# Nanobody variants against Protein yippee-like

The target was Protein yippee-like, from Eumetazoa.

Target sequence: MGVVFLEHPNGPRYYCCKTCHSTPLTNRSEIMSTRFQGATGRAYLFRSCINVRLLKAETRMMITGRHKVRDVVCKLCSVKLGWWYEFATEEDQRYKEGHFILERDLIEEQTGLVESSDTSVDQNDQYM

Starting nanobody, numbered sequentially along the chain: QVQLVESGGGLVQPGGSLRLSCAASRSLSDFYDMGWYRQAPGKERESVASHLGRGSTFYADSVKGRFTISRDNAKNTVYLQMNSLKPEDTAVYYCTTIDRRTRKYSWGQGTQVTVSS

Co-folded model of the target and the binder:
Amino acid sequence: MGVVFLEHPNGPRYYCCKTCHSTPLTNRSEIMSTRFQGATGRAYLFRSCINVRLLKAETRMMITGRHKVRDVVCKLCSVKLGWWYEFATEEDQRYKEGHFILERDLIEEQTGLVESSDTSVDQNDQYM
Amino acid sequence: QVQLVESGGGLVQPGGSLRLSCAASRSLSDFYDMGWYRQAPGKERESVASHLGRGSTFYADSVKGRFTISRDNAKNTVYLQMNSLKPEDTAVYYCTTIDRRTRKYSWGQGTQVTVSS
């Protein structure tokens, strides 16, 4: 196995992969919504992620309609962290395209400070 | 690689307006997302607005109804129209893109917006 090169976060508060504890994934500033749901419970929609791999595209029928997604895994330990939206059929779901879901229970914040008050305006709580 | 050049920042009175521009060195069709972040002194960087690949837009709660993002594909330029500006909008505003193929971010150098009486 060769050396795995990791990018570094550019912000003071960020999330890491909870399984390997050290792989940074995204800055807290990337949050678009905290009101999503995944297989493990609450999930966050992030504008961008680092140090992840996207798996093959799959069509999934969700409560909100048909989506094409790719599973997102940690670049270092390969644990599944969530998914990436490639395409959303329904017009009111297109805001997700190009953005990442990370499941809250699979990520860990690397700051003990304040939860931001300005993190979500999305009223859609029931996504998968 | 993409180069992003922001312009349009400056000093403005509360209630005033500014229009930021971000010119990209490549076609805007190359990106899933093109938009704006801002960072005020002593605060975390935050997403402000995004123009998404199929025409949808995203706005932070703090700017909804006051800011409007738009794009001109012929000029490879994205605009942020900022109306009803408040002192709390004071920040460095960064243009960003997310490449459709590589999924990597690119960032401009930032433009200062100062809202002060």

All structures were computed rather than measured, as was every judgment of whether a swap strengthened, weakened or preserved binding.

## Arginine 103 to lysine

Per the model, swapping arginine 103 to lysine in the binder's CDR3 loop probably impaired recognition of the target. Both side chains are positive, and neither sequence could be placed reliably on the target, so contacts could not explain the difference. The starting sequence remained the working design.

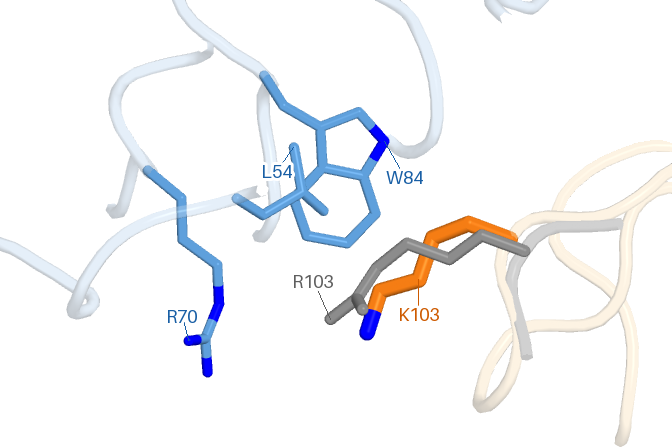
Arginine 103 to lysine near target Leu54, Arg70 and Trp84, with the old side chain gray, the new one orange and target residues blue. Each close-up shows one of several predicted models, with close polar atoms joined by dashes; the text follows the consensus of the predictions, so the two can differ.

## Tyrosine 32 to valine

Swapping tyrosine 32 to valine in CDR1 was predicted to destabilize the complex. A small branched side chain replaced a broad aromatic ring, but the binding arrangement was uncertain with either, leaving the cause unresolved. Tyr32 was kept.

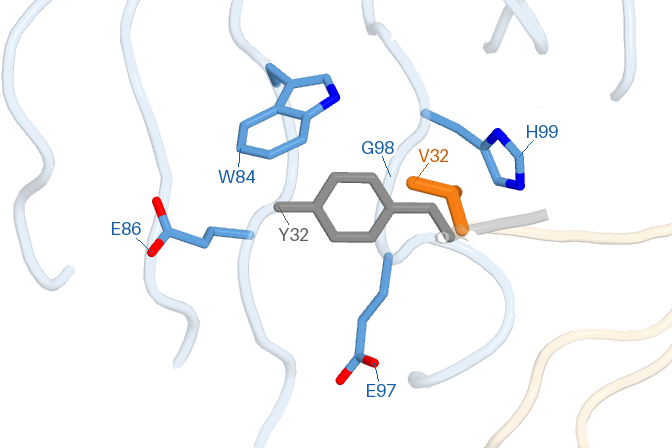
Tyrosine 32 to valine, with target Trp84, Glu86, Glu97, Gly98 and His99.

## Tyrosine 105 to proline

Against the working design, the variant changing tyrosine 105 to proline in CDR3 had a large advantage in predicted binding. A well-defined complex emerged, with Pro105 resting against target Ser48. Proline is compact and restricts the backbone, so it may have fitted better than tyrosine or steadied the loop. This variant became the working design.

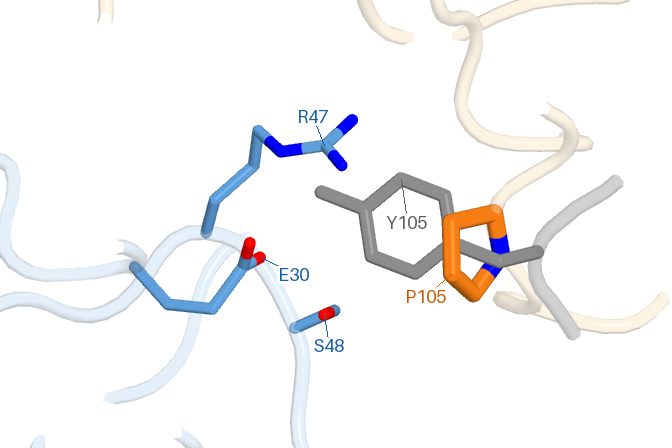
Tyrosine 105 to proline, with target Glu30, Arg47 and Ser48.

## Arginine 54 to threonine

Given the swap of arginine 54 to threonine in CDR2, the model expected diminished binding. Despite lying near the like-charged target Arg94, the arginine had packed against that residue and Phe87, hydrogen-bonded to the Ala88 backbone and formed a salt bridge with Glu97. Threonine touched Arg94 and hydrogen-bonded to target Glu91, apparently too little to replace the lost reach and charge. Arg54 stayed.

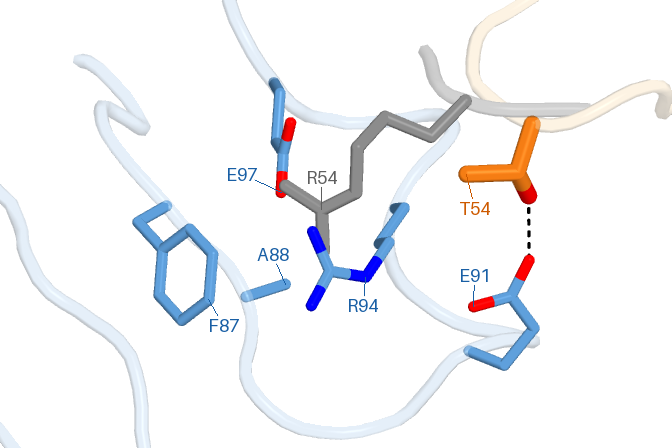
Arginine 54 to threonine, with target Phe87, Ala88, Glu91, Arg94 and Glu97.

## Arginine 103 to tyrosine

Changing arginine 103 to tyrosine rendered the binder less potent in the prediction. Both side chains lay against target Leu54 and Trp84, and tyrosine removed a positive charge from beside target Arg70. However, binder Glu44 lost contact with target Arg13, suggesting that the rigid ring was accommodated at a cost elsewhere. The swap was dropped.

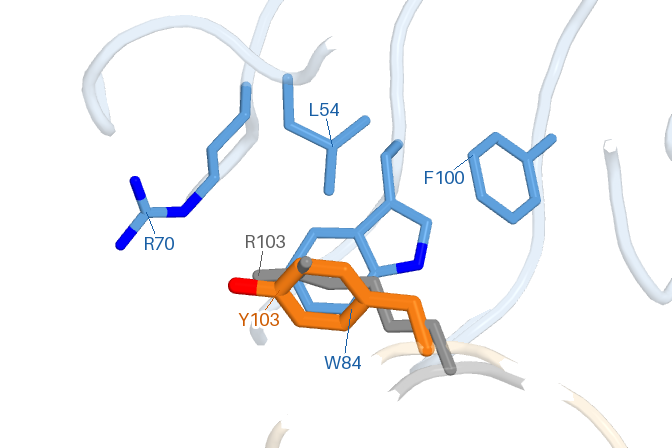
Arginine 103 to tyrosine, with target Leu54, Arg70, Trp84 and Phe100.

## Aspartate 33 to glutamate

Under the swap of aspartate 33 to glutamate in CDR1, predicted affinity held about steady. The longer side chain preserved the salt bridge to target Arg47 and added packing against Arg47 and His99. The shared negative charge seemed to matter more than length, and the working design kept Asp33.

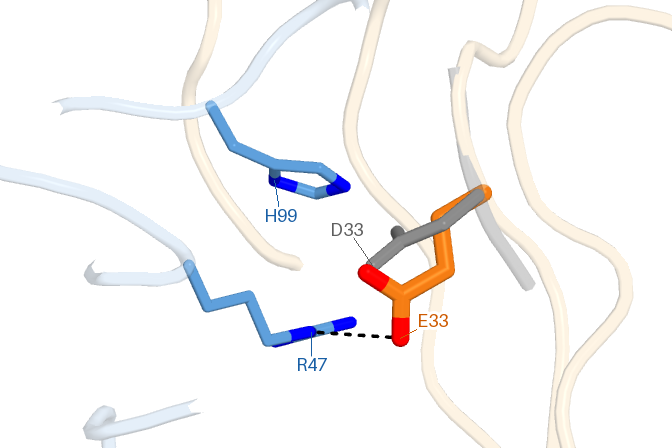
Aspartate 33 to glutamate, with target Arg47 and His99.

## Isoleucine 98 to lysine

Per the model, swapping isoleucine 98 to lysine in CDR3 probably impaired recognition severely. Isoleucine had packed against target Arg47, whereas lysine only grazed Arg47 and Ser48 and brought a possibly unfavorable positive charge. Binder Leu52 and Ser56 gained contacts with target His99 and Arg94, respectively, but binder Tyr32 left target Trp84, and binder Arg103 left target Leu54 and Arg70. The variant was set aside.

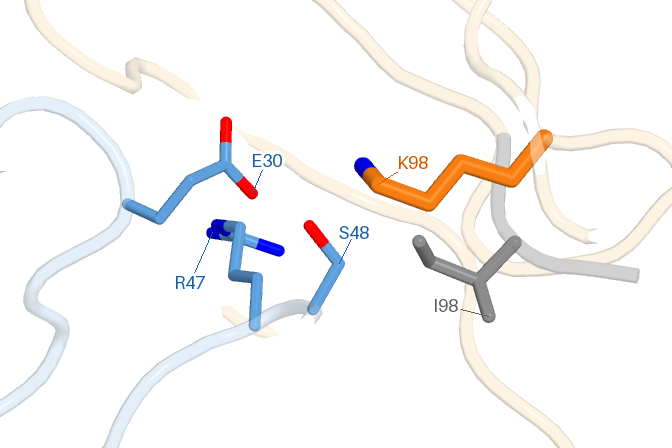
Isoleucine 98 to lysine, with target Glu30, Arg47 and Ser48.

## Serine 56 to aspartate

The computed outcome of changing serine 56 to aspartate in CDR2 was a less stable complex. Serine had sat against target Tyr95, which aspartate scarcely reached. Binder Arg54 also lost its hydrogen bond to the target Ala88 backbone, and binder Glu44 its contact with target Arg13. A charged group may have suited this aromatic neighbor poorly, and Ser56 was retained.

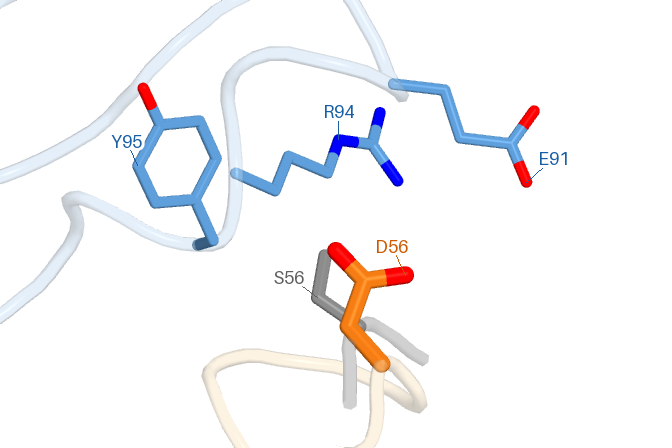
Serine 56 to aspartate, with target Glu91, Arg94 and Tyr95.

## Leucine 52 to phenylalanine

The variant changing leucine 52 to phenylalanine in CDR2 roughly tied with the working design in predicted binding. Both residues packed against target Met32 and Tyr95, suggesting that this hydrophobic patch accepted either an aliphatic or an aromatic partner. Leu52 stayed in place.

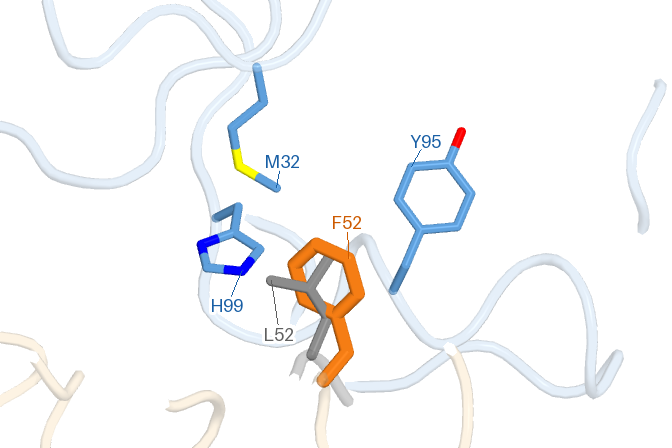
Leucine 52 to phenylalanine, with target Met32, Tyr95 and His99.

## Threonine 96 to leucine

Given the swap of threonine 96 to leucine in CDR3, the model expected greatly diminished binding. Threonine had both hydrogen-bonded to target Arg47 and packed against it, while the leucine variant could not be positioned reliably. The missing hydroxyl, the added bulk or both may have been responsible. Thr96 was kept.

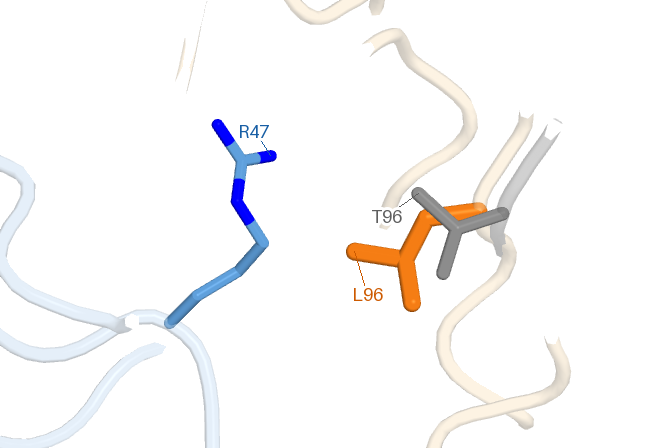
Threonine 96 to leucine, with target Arg47.

## Arginine 103 to glycine

Swapping arginine 103 to glycine rendered the binder far less potent in the model, and the complex was no longer well defined. Glycine had no side chain to cover target Leu54 and Trp84 and may also have loosened the loop. Bulk alone seemed insufficient, since lysine and tyrosine had also fallen short. The working design retained Arg103.

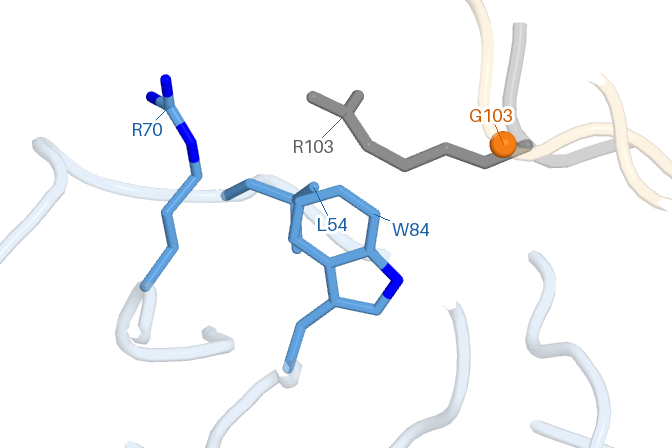
Arginine 103 to glycine, with target Leu54, Arg70 and Trp84.

## Isoleucine 98 to leucine

Under the swap of isoleucine 98 to leucine, predicted affinity rose sharply. Where isoleucine had packed against target Arg47, leucine merely brushed Arg47, Ser48, Gly98 and His99. Binder Tyr37 and Glu44 also lost packing against target Arg47 and Arg13, respectively. These contacts did not explain the gain, although moving the branch point away from the backbone may have eased the fit. This variant became the working design.

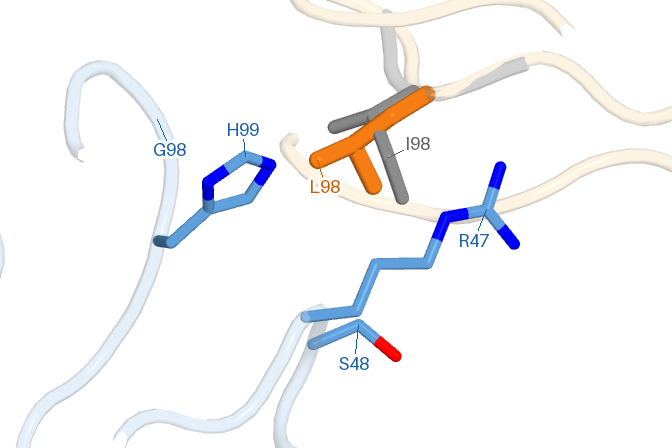
Isoleucine 98 to leucine, with target Arg47, Ser48, Gly98 and His99.

## Leucine 98 to threonine

Per the model, changing leucine 98 to threonine probably impaired recognition greatly. Threonine kept faint contact with target Arg47, Gly98 and His99 but not Ser48. The decline came even though binder Asp33 gained packing against target Arg47 and His99, and binder Tyr37 a hydrogen bond to Arg47. Taken with lysine and isoleucine, this suggested a preference for a nonpolar side chain of leucine's shape. Leu98 was carried forward.

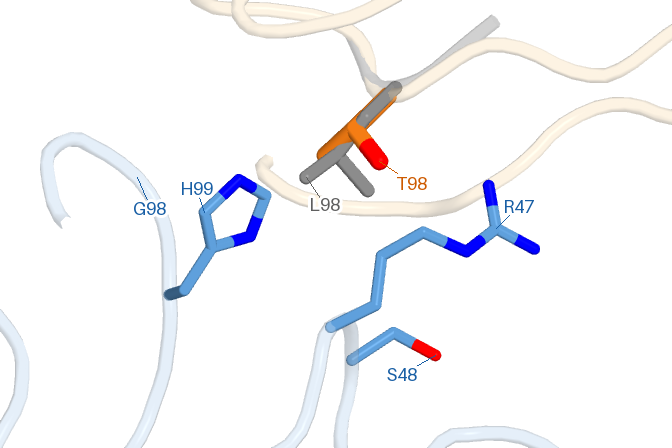
Leucine 98 to threonine, with target Arg47, Ser48, Gly98 and His99.

## Threonine 97 to isoleucine

Swapping threonine 97 to isoleucine in CDR3 left the predicted stability of the complex essentially unchanged. Both residues hydrogen-bonded to target Arg47 through their own backbone, which probably explained why the side chain mattered little. Thr97 remained.

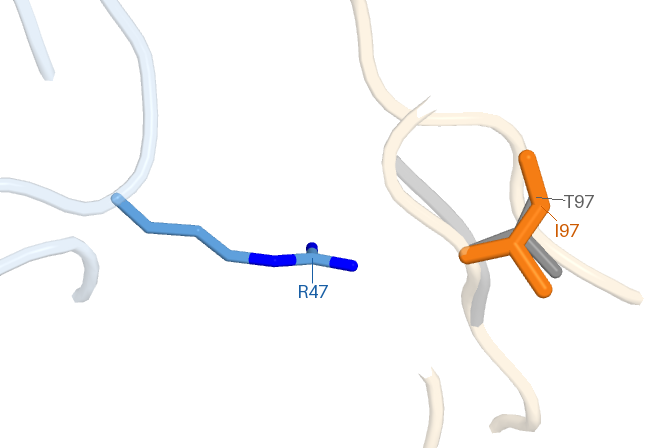
Threonine 97 to isoleucine, with target Arg47.

## Proline 105 to alanine

Between the variant changing proline 105 to alanine and the working design, predicted binding favored the working design. Alanine lost the packing against target Ser48 and only skimmed Arg47. Unlike the earlier tyrosine, it still allowed a defined complex, suggesting that small size helped and that proline's ring added contact or rigidity. Pro105 was kept.

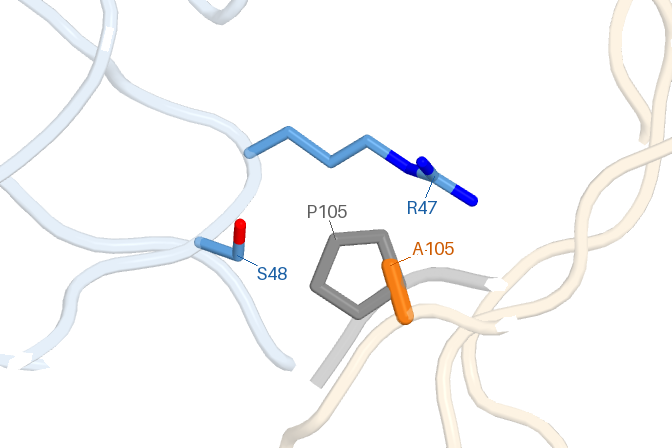
Proline 105 to alanine, with target Arg47 and Ser48.

## Tyrosine 32 to histidine

Given the swap of tyrosine 32 to histidine, the model expected much weaker binding. Tyrosine had packed against target Trp84, Glu97 and Gly98, whereas histidine offered a hydrogen bond to the Glu97 backbone. Binder Asp33 also lost its salt bridge to target Arg47, and binder Leu52 and Ser56 came away from target Met32 and Tyr95, respectively. As valine had also fared poorly, the larger ring probably helped seat the binder. Tyr32 stayed.

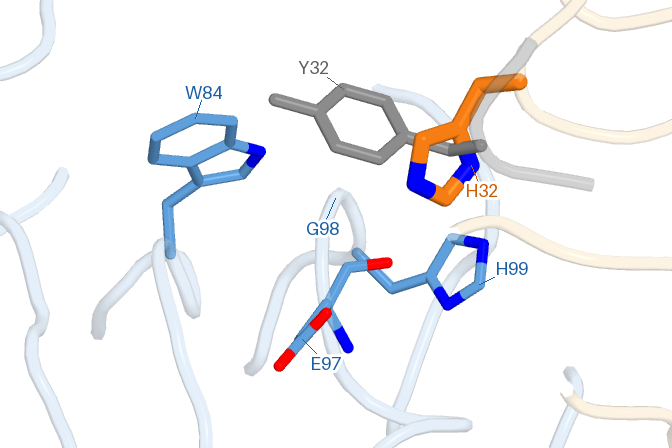
Tyrosine 32 to histidine, with target Trp84, Glu97, Gly98 and His99.

## Final design and target preferences

The best design carried two swaps, tyrosine 105 to proline and isoleucine 98 to leucine. Its interface was modelled with confidence, and its predicted binding far exceeded that of the starting sequence.

Final sequence: QVQLVESGGGLVQPGGSLRLSCAASRSLSDFYDMGWYRQAPGKERESVASHLGRGSTFYADSVKGRFTISRDNAKNTVYLQMNSLKPEDTAVYYCTTLDRRTRKPSWGQGTQVTVSS

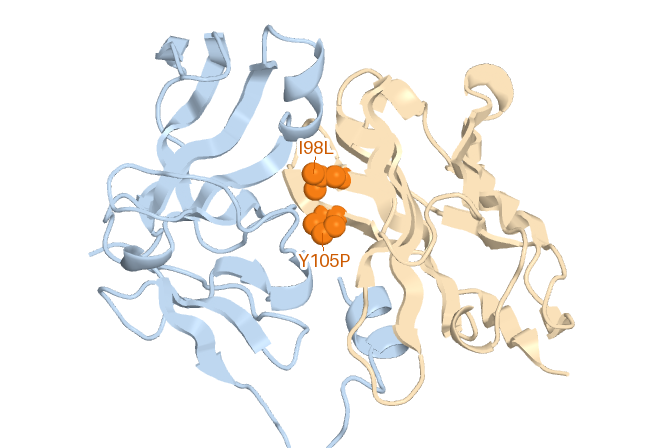
The final complex, with the target pale blue, the binder pale orange and the side chains that differ from the start as orange spheres.

The predictions favored a binder that surrounded target Arg47 with an acidic residue at position 33, the small hydroxyl-bearing Thr96 and the backbone of residue 97. Binder Asp33 also hydrogen-bonded to target His99. Nearby, leucine was preferred at binder position 98, despite its light contact, and proline at 105, against target Ser48.

Elsewhere, the model favored the aromatic Tyr32 against target Trp84, Glu97 and Gly98, and the long Arg103 across target Leu54 and Trp84. In CDR2 it favored Arg54 reaching target Phe87, Ala88 and Glu97, a hydrophobic residue at 52 against target Met32 and Tyr95, and the small, neutral Ser56 beside Tyr95. Binder Glu44 formed salt bridges with target Arg13 and Arg28, and binder Lys104 with target Glu7, although neither position was varied.

Glutamate at binder position 33, phenylalanine at 52 and isoleucine at 97 were tolerated without clear gain. The predictions argued against smaller side chains at 32 and 54, a negative charge at 56, leucine at 96, polar or charged residues at 98, and any of the tested alternatives to Arg103 and Pro105.